User: I want to understand the surface a nanobody covers on its target, a HEAT repeat domain-containing protein from Actinomycetes, and which changes in the nanobody matter there. These are the two starting sequences.
Target: MVGCALYGDGDWRQSQQLYLALLDHDDHQVQALAATCLGHLARVHRRLDEDRVVVALRQARRRPHVRGTATDALEDIELFLHPRRARWRGRLWRLVRPWTWF
Starting nanobody: QVQLQESGGGLVQPGGSLRLSCAASGLTGNILLMSWYRQAPGKERELVATTTADGGATQYADSVKGRFTISRDNAKNTVSLQMNSLKPEDTAVYYCNLFLQSGDGYETYWGQGTQVTVSS

Predicted starting complex, target first:
């Protein structure tokens, strides 16, 4: 089981820096772990350096072995740091898909 | 000069236990991640267990979950792998791996490996 145990009351910058470094690891499983943990920072701290992290995750998403976890992490960042913007995308999705009224 | 010294491998019966240790010296920077890999004959090397230096994130291969535990002794710069309920399928050379931040870059160091053999 992958555990991104951020104790919640620590310095999110230290955790962010660690996981950004792990995105550059040679092992594809460690890279995927790093992406997952960056998304969890958004869940736990509701804070991160978006300019650095979003750029790093978009680059990592280009790699097939990280694409899924990087996409999930980017969605976590949107959901937990920009909840109003996430709700607008949900509303637009419903308007485009008629079954959303169902 | 970074040096990794592995110990604890050997021959054990199925169901037995072994504890691997890897002691690091000569560190040139901050340890970010400590890992154990293994490679069985004719197979690719695989990640067995990994943990961040602060112990905040830990991952195990599905095949060893519940049986293996990775741990770190901060005072000794040592990473250990407790291997319980060993199976013949666990037979492999086990490698210690450190991922370090050194200056503006990252460095990876491997131990020379220790043989674990699980046989009746």
């Amino acid at each position: 089981m992958v555990g991104c145990a951020l104790y919640g009351d620590g310095d999110w910058r230290q955790s962010q820096q660690l996981y950004l470094a792990l995105l550059d690891h040679d092992d594809h499983q460690v890279q995927a772990l790093a992406a997952t943990c960056l998304g969890h920072l958004a869940r736990v701290h509701r804070r991160l350096d978006e300019d650095r992290v979003v750029v790093a995750l978009r680059q990592a998403r280009r790699r097939p072995h990280v694409r899924g976890t990087a996409t999930d992490a980017l969605e976590d960042i949107e959901l937990f740091l920009h909840p109003r913007r996430a709700r607008w995308r949900g509303r637009l999705w419903r308007l485009v898909r008629p079954w959303t009224w169902f | 000069q970074v040096q990794l010294q592995e110990s604890g491998g050997g021959l054990v019966q199925p169901g037995g236990s072994l504890r691997l240790s890897c002691a690091a010296s000569g560190l040139t920077g901050n340890i970010l991640l400590m890992s154990w890999y293994r490679q069985a004959p004719g197979k690719e090397r695989e990640l067995v267990a990994t943990t961040t230096a602060d112990g905040g994130a830990t991952q195990y291969a599905d095949s060893v979950k519940g049986r293996f535990t990775i741990s770190r002794d901060n005072a000794k710069n040592t990473v250990s792998l407790q291997m319980n309920s060993l199976k013949p399928e666990d037979t492999a050379v086990y490698y210690c791996n450190l991922f370090l931040q050194s200056g503006d870059g990252y460095e990876t160091y491997w131990g020379q490996g220790t043989q674990v053999t699980v046989s009746s």
Which part of the target does the nanobody cover?

Expert: It covers a greasy patch with a polar, acidic edge. The target's first loop, Met1 to Gly8, lies along one side. Next to it is a helix that shows Leu18, Ala21 and Leu22, followed by a turn with His25, Asp26 and Asp27, and then a second helix with Gln29, Val30 and Leu33. Asp24 adds another negative charge near the turn.

In the starting design, the binder's CDR1 residues Leu32 and Leu33 and its CDR3 residue Phe99 meet the greasy part. Tyr106, also in CDR3, sits against target Ala21 and Asp24. CDR2 lies near the first loop, and framework residue Tyr37 hydrogen-bonds to target Asp27. Binder residues are numbered straight along the chain, not by an antibody scheme.

The structures and the binding effects discussed here are inferred by computation, not observed. Whether any of these designs really binds is unknown.

User: Start with CDR2. Is the G55N mutant predicted to be the better binder?

Expert: Yes, it is predicted to be better. Gly55 has no steady contact with the target, whereas Asn55 rests against target Tyr7. Neighbouring Asp54 also gains a hydrogen bond to target Ser15 and contact with target Leu18. A likely reason is that Asn offers a side chain where Gly has none. The mutation is kept, so the parent now carries Asn55.

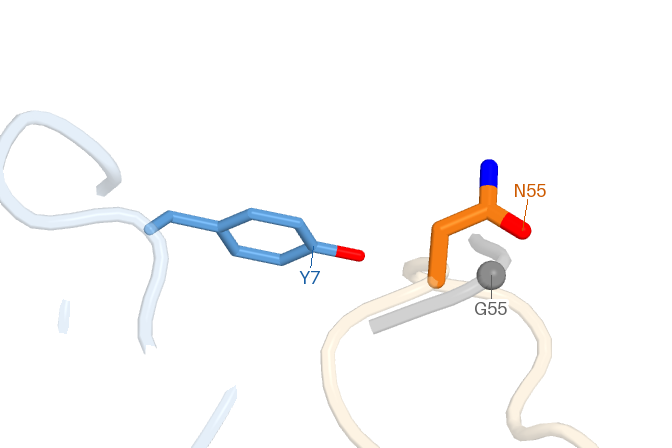
G55N, with the old residue in gray, the new one in orange and target residue Tyr7 in blue. Dashes in these pictures mark polar contacts in a single prediction; the text follows the consensus of the predictions, so the two can differ.

User: Next to it is Asp54. With respect to the target, does the D54K mutant bind more tightly than the parent?

Expert: No, its predicted binding is much weaker. In the parent, Asp54 hydrogen-bonds to target Ser15 and lies against target Leu18. For Lys54 the prediction settles on no reliable placement, so there are no new contacts to read. Lys is probably a poor partner for greasy Leu18; Asp is charged too, but it has its bond to Ser15. The parent keeps Asp54.

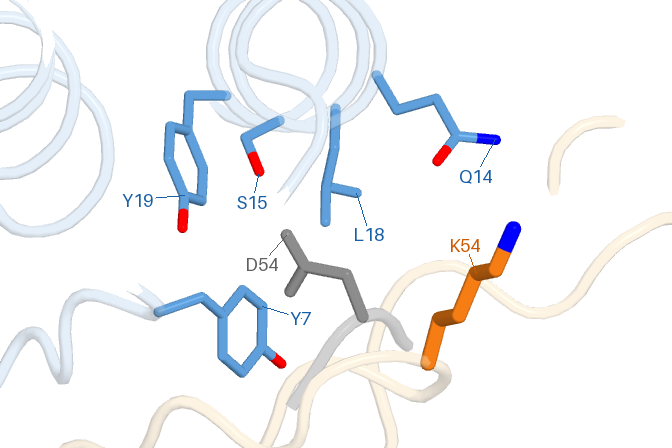
D54K, laid onto the parent's pose, with target residues Tyr7, Gln14, Ser15, Leu18 and Tyr19.

User: Moving to CDR1, is L33T a favourable change for binding the target?

Expert: No, it is predicted to be unfavourable. The binder's Leu33 nestles against target Leu22 and Val30, while Thr33 makes only a slight contact with target Leu18. The binder also shifts: Asp54 loses both its contacts, and Gly56 loses a backbone-to-backbone hydrogen bond with target Ala5. Thr52 and Ala57 now touch target Leu6, which doesn't make up for it. Thr is smaller and more polar than Leu, which probably suits this greasy spot less well. Leu33 stays in the parent.

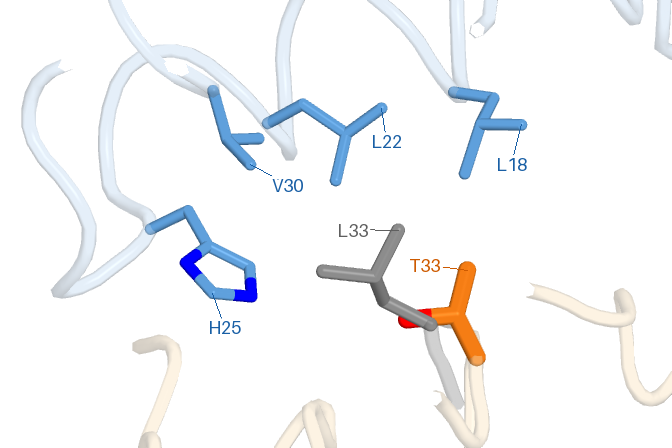
L33T, with target residues Leu18, Leu22, His25 and Val30.

User: In CDR3, is F99Q likely to strengthen binding?

Expert: No, it probably weakens it, and the predicted drop is large. Phe99 lies against target Leu22 and His25. With Gln99, no dependable arrangement of the complex emerges. The likely reason is that a polar side chain replaces a greasy aromatic one beside Leu22. The parent is unchanged.

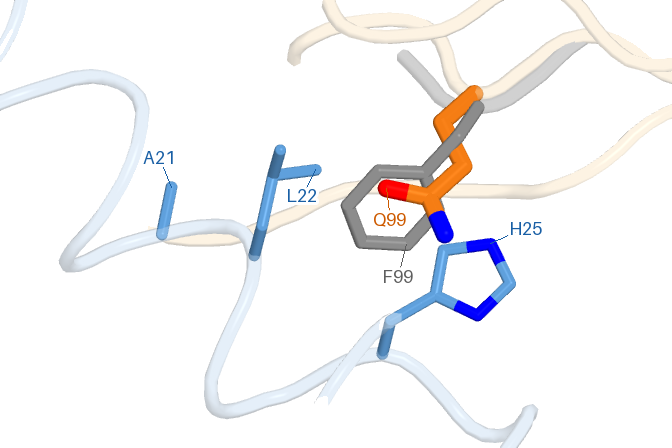
F99Q, laid onto the parent's pose, with target residues Ala21, Leu22 and His25.

User: Back in CDR2, is the A57V mutant predicted to be the better binder?

Expert: No, it is predicted to be far worse. Ala57 sits against Cys4 and Leu33 of the target. Val57 is just as greasy but bulkier, and its position can't be predicted with any assurance. Perhaps there is too little room for the extra bulk, though without a trustworthy pose that remains a guess. Ala57 stays.

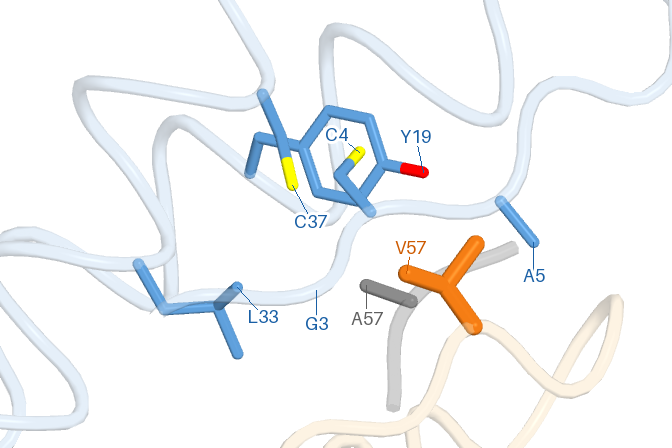
A57V, laid onto the parent's pose, with target residues Gly3, Cys4, Ala5, Tyr19, Leu33 and Cys37.

User: Gln was polar. With respect to the target, does F99L, which keeps position 99 greasy, bind more tightly than the parent?

Expert: No, binding is again predicted to be much weaker. The contacts at stake are the same, target Leu22 and His25, and Leu99 can't be placed reliably either. Since Leu is greasy, greasiness alone doesn't seem to be enough here; the aromatic ring of Phe probably matters. Phe99 remains in the parent.

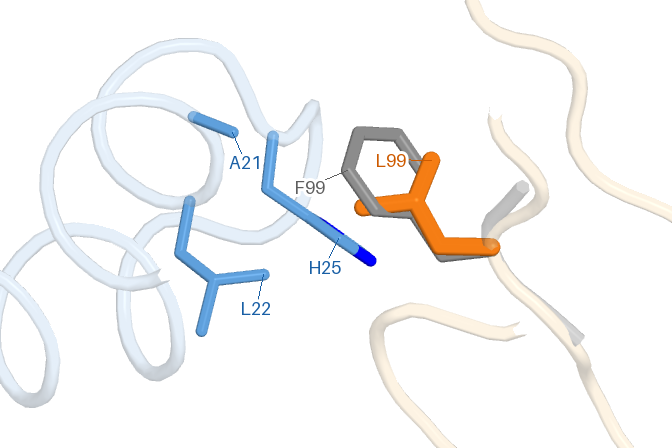
F99L, laid onto the parent's pose, with target residues Ala21, Leu22 and His25.

User: Further along CDR3, is Y106D a favourable change?

Expert: No, it is predicted to be strongly unfavourable. Tyr106 rests on target Ala21 and Asp24. Asp106 would bring a negative charge towards Asp24, which is also negative, so repulsion is a plausible cause. No credible pose is found for this mutant, and the parent keeps Tyr106.

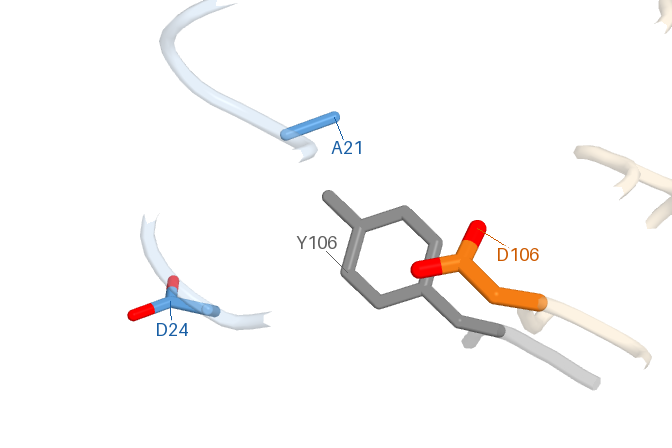
Y106D, with target residues Ala21 and Asp24.

User: At the far end of CDR2, is T58F likely to strengthen binding?

Expert: No, it is probably neutral. Thr58 makes only a faint contact with target Gly3. Phe58 lies against Gly3 and forms a backbone-to-backbone hydrogen bond with it, and Tyr60 gains one with target Met1. These contacts look like gains, yet predicted binding stays about the same, and nothing in them explains why. The mutation isn't carried forward.

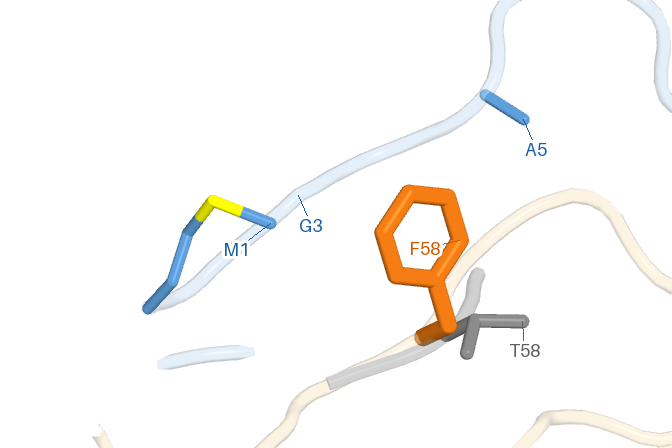
T58F, with target residues Met1, Gly3 and Ala5.

User: T52S removes just one methyl group. Is that mutant predicted to be the better binder?

Expert: No, it is predicted to be far worse. Thr52, in CDR2, only grazes target Leu18, Tyr19 and Leu22, and the Ser52 mutant has no pose worth trusting. Such light contacts don't account for so large a drop, so the cause stays open. Thr52 is retained.

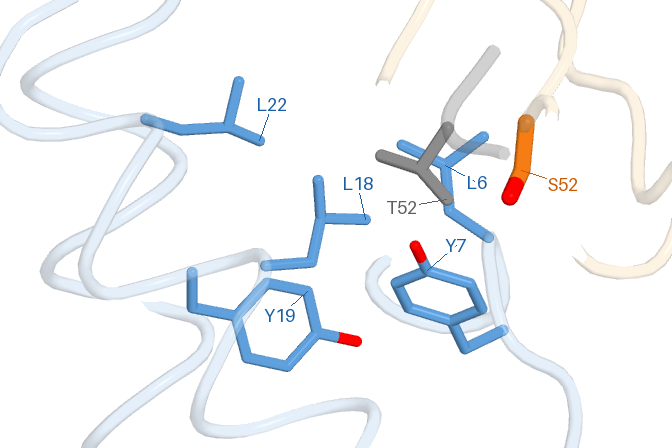
T52S, with target residues Leu6, Tyr7, Leu18, Tyr19 and Leu22.

User: With respect to the target, does the G56S mutant, also in CDR2, bind more tightly than the parent?

Expert: No, its predicted binding is much weaker. Gly56 shares a backbone-to-backbone hydrogen bond with target Ala5. Ser56 adds a small polar side chain, which may disturb that close approach, but the prediction gives no firm pose to check this against. The parent still has Gly56.

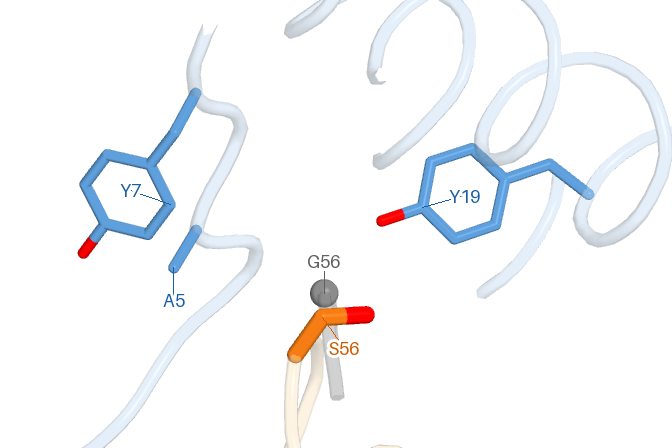
G56S, with target residues Ala5, Tyr7 and Tyr19.

User: Asp54 was tried as Lys. Is D54I, a greasy replacement, a favourable change?

Expert: Yes, it is predicted to be favourable, by a large margin. Asp54 has its hydrogen bond to target Ser15 and its contact with Leu18. Ile54 gives up the bond but lies against both Gln14 and Leu18. Greasy Ile probably suits Leu18 better than a charged side chain does.

The binder also shifts, so position 54 may not account for the whole gain. Framework residues Arg45 and Leu47 each gain a backbone hydrogen bond to target Gln29, and Leu47 reaches Met1. In exchange, Leu32 loses its contact with Leu18, Ala57 loses Cys4, and Gly56 loses its backbone bond with Ala5. The parent now carries Ile54 as well as Asn55.

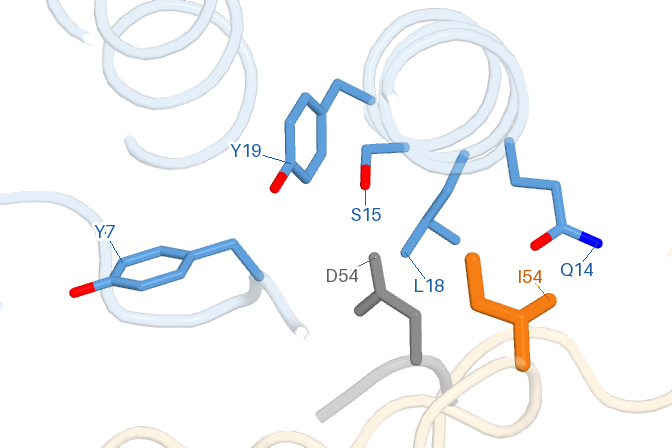
D54I, with target residues Tyr7, Gln14, Ser15, Leu18 and Tyr19.

User: At the start of CDR3, is N97L likely to strengthen binding?

Expert: No, it probably weakens it, and by a lot. Asn97 hydrogen-bonds to target His25. Leu's side chain can't form a hydrogen bond, which is the likely reason for the loss. The mutant's own pose is too uncertain to show what Leu97 does instead. Asn97 stays.

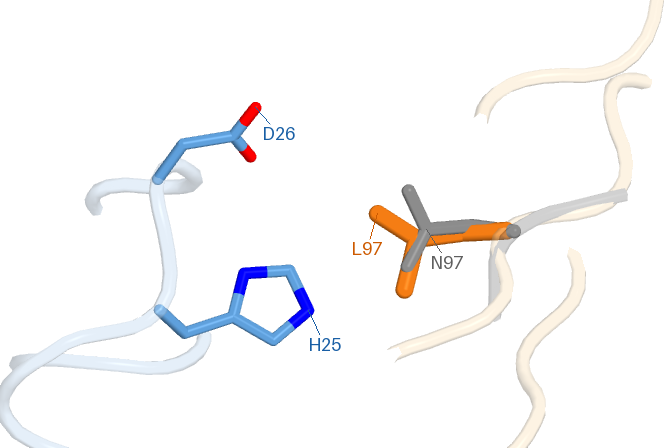
N97L, laid onto the parent's pose, with target residues His25 and Asp26.

User: In CDR1, is the L32G mutant predicted to be the better binder?

Expert: No, it is predicted to be worse. In the present parent, Leu32 makes only light contact with target Leu18 and Ala21. Gly32 keeps a trace of the Leu18 contact, and the binder takes up a different pose. Losing a greasy side chain beside a greasy patch probably costs something, but the changed pose makes it hard to say how much. Leu32 is kept.

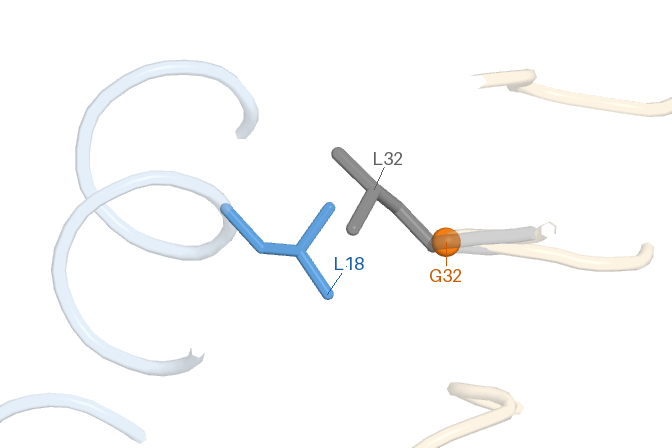
L32G, with the old binder laid onto the new pose and target residue Leu18.

User: Late in CDR3, with respect to the target, does T108S bind more tightly than the parent?

Expert: Yes, it is predicted to bind more tightly. Thr108 lies against target Asp26, whereas Ser108 hydrogen-bonds to it. Framework residue Trp110 gains a hydrogen bond to Asp26 too. Both residues can hydrogen-bond, so the smaller size of Ser may be what allows the closer match. Ser108 joins Asn55 and Ile54 in the parent.

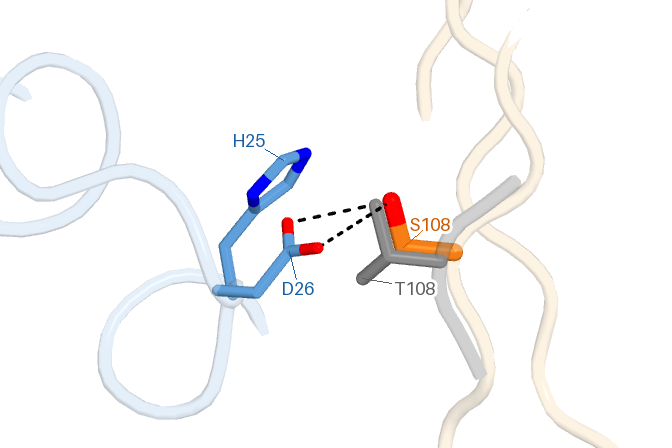
T108S, with target residues His25 and Asp26.

User: Now that the parent has changed around it, is N55G, which restores the original Gly, a favourable change?

Expert: No, it is predicted to be strongly unfavourable. Asn55 now has only light contacts with target Leu6, Tyr7 and Gly8, and Gly55 has light ones with Gly3 and Leu6. The larger differences lie elsewhere, as the binder shifts. Arg45 loses a salt bridge with target Asp27 and its backbone hydrogen bond to Gln29, and Tyr37 no longer rests on Asp27. Leu32 regains Leu18, which is small compensation. Losing the salt bridge, a pairing of opposite charges, probably contributes to the drop. Asn55 stays.

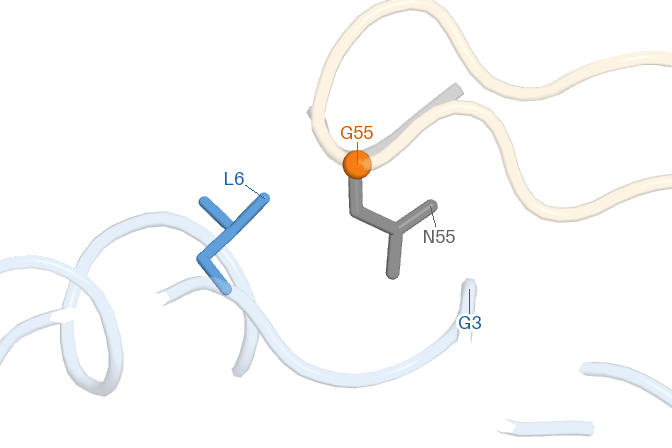
N55G, with the old binder laid onto the new pose and target residues Gly3 and Leu6.

User: Val was tried at position 57. Is A57S likely to strengthen binding?

Expert: No, it is probably neutral. Ala57 now sits against target Leu6 and Tyr7, and Ser57 touches the same two residues. Ser is nearly as small as Ala, which probably explains why so little changes. The parent keeps Ala57.

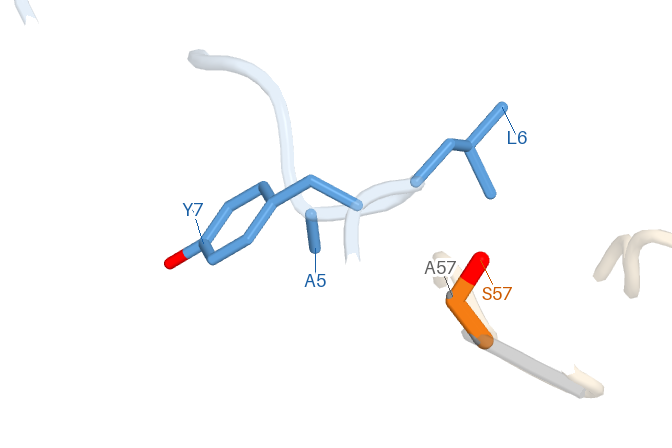
A57S, with target residues Ala5, Leu6 and Tyr7.

User: Returning to CDR1, is the L33S mutant predicted to be the better binder?

Expert: No, it is predicted to be far worse. The binder's Leu33 still lies against target Leu22 and Val30. Ser33 is small and polar, so it probably can't replace that greasy contact, and no pose can be assigned to the mutant with confidence. Leu33 stays.

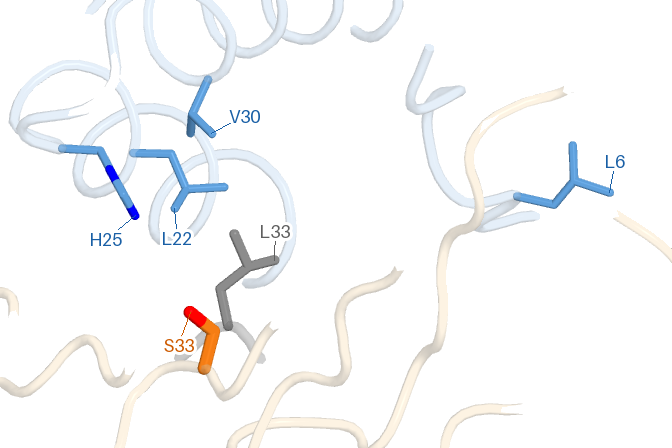
L33S, with target residues Leu6, Leu22, His25 and Val30.

User: Which design comes out best overall?

Expert: The parent as it now stands, which is the starting nanobody with G55N, D54I and T108S. Its predicted binding is far better than that of the start, and its interface is predicted with confidence.
Best design: QVQLQESGGGLVQPGGSLRLSCAASGLTGNILLMSWYRQAPGKERELVATTTAINGATQYADSVKGRFTISRDNAKNTVSLQMNSLKPEDTAVYYCNLFLQSGDGYESYWGQGTQVTVSS

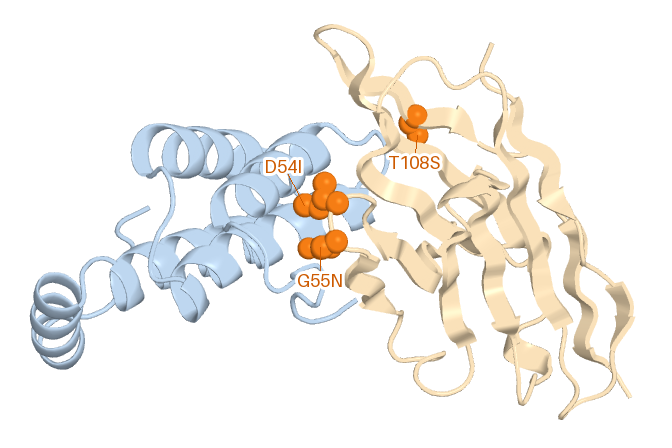
The whole complex of the best design, with the target in pale blue, the binder in pale orange and the side chains that differ from the start as orange spheres.

User: What, then, does this target want from a binder?

Expert: The predictions favor greasy side chains over the target's greasy patch. In CDR1, Leu33 faces target Leu22 and Val30, and both Thr and Ser do worse there. Leu32 is preferred to Gly, though its contacts are light. In CDR2, Ile54 suits Leu18 and Gln14 better than Asp, and Lys does badly. In CDR3, position 99 appears to need an aromatic residue, since neither Gln nor Leu replaces Phe.

Around the turn, the predictions favor polar and aromatic partners: Asn97 for His25, Ser108 for Asp26, and Tyr106 beside Asp24, where a negative charge is best avoided. Framework residues Tyr37 and Arg45 both engage Asp27, although neither has been varied.

Near the first loop, small size seems to matter. Ala or Ser works at position 57, but Val doesn't. Gly56 is preferred to Ser, although its backbone bond with Ala5 is absent from the best design, so that bond can't be the whole story. Asn55 is favored over Gly in both settings tried, perhaps through its effect on the overall pose. Thr52 is favored over Ser for reasons the contacts don't show, and Phe58 gains nothing over Thr. Gln59 makes many contacts with this loop in the best design, including side-chain hydrogen bonds to the backbone of Gly3 and Ala5, so it looks worth keeping, though it too is untested.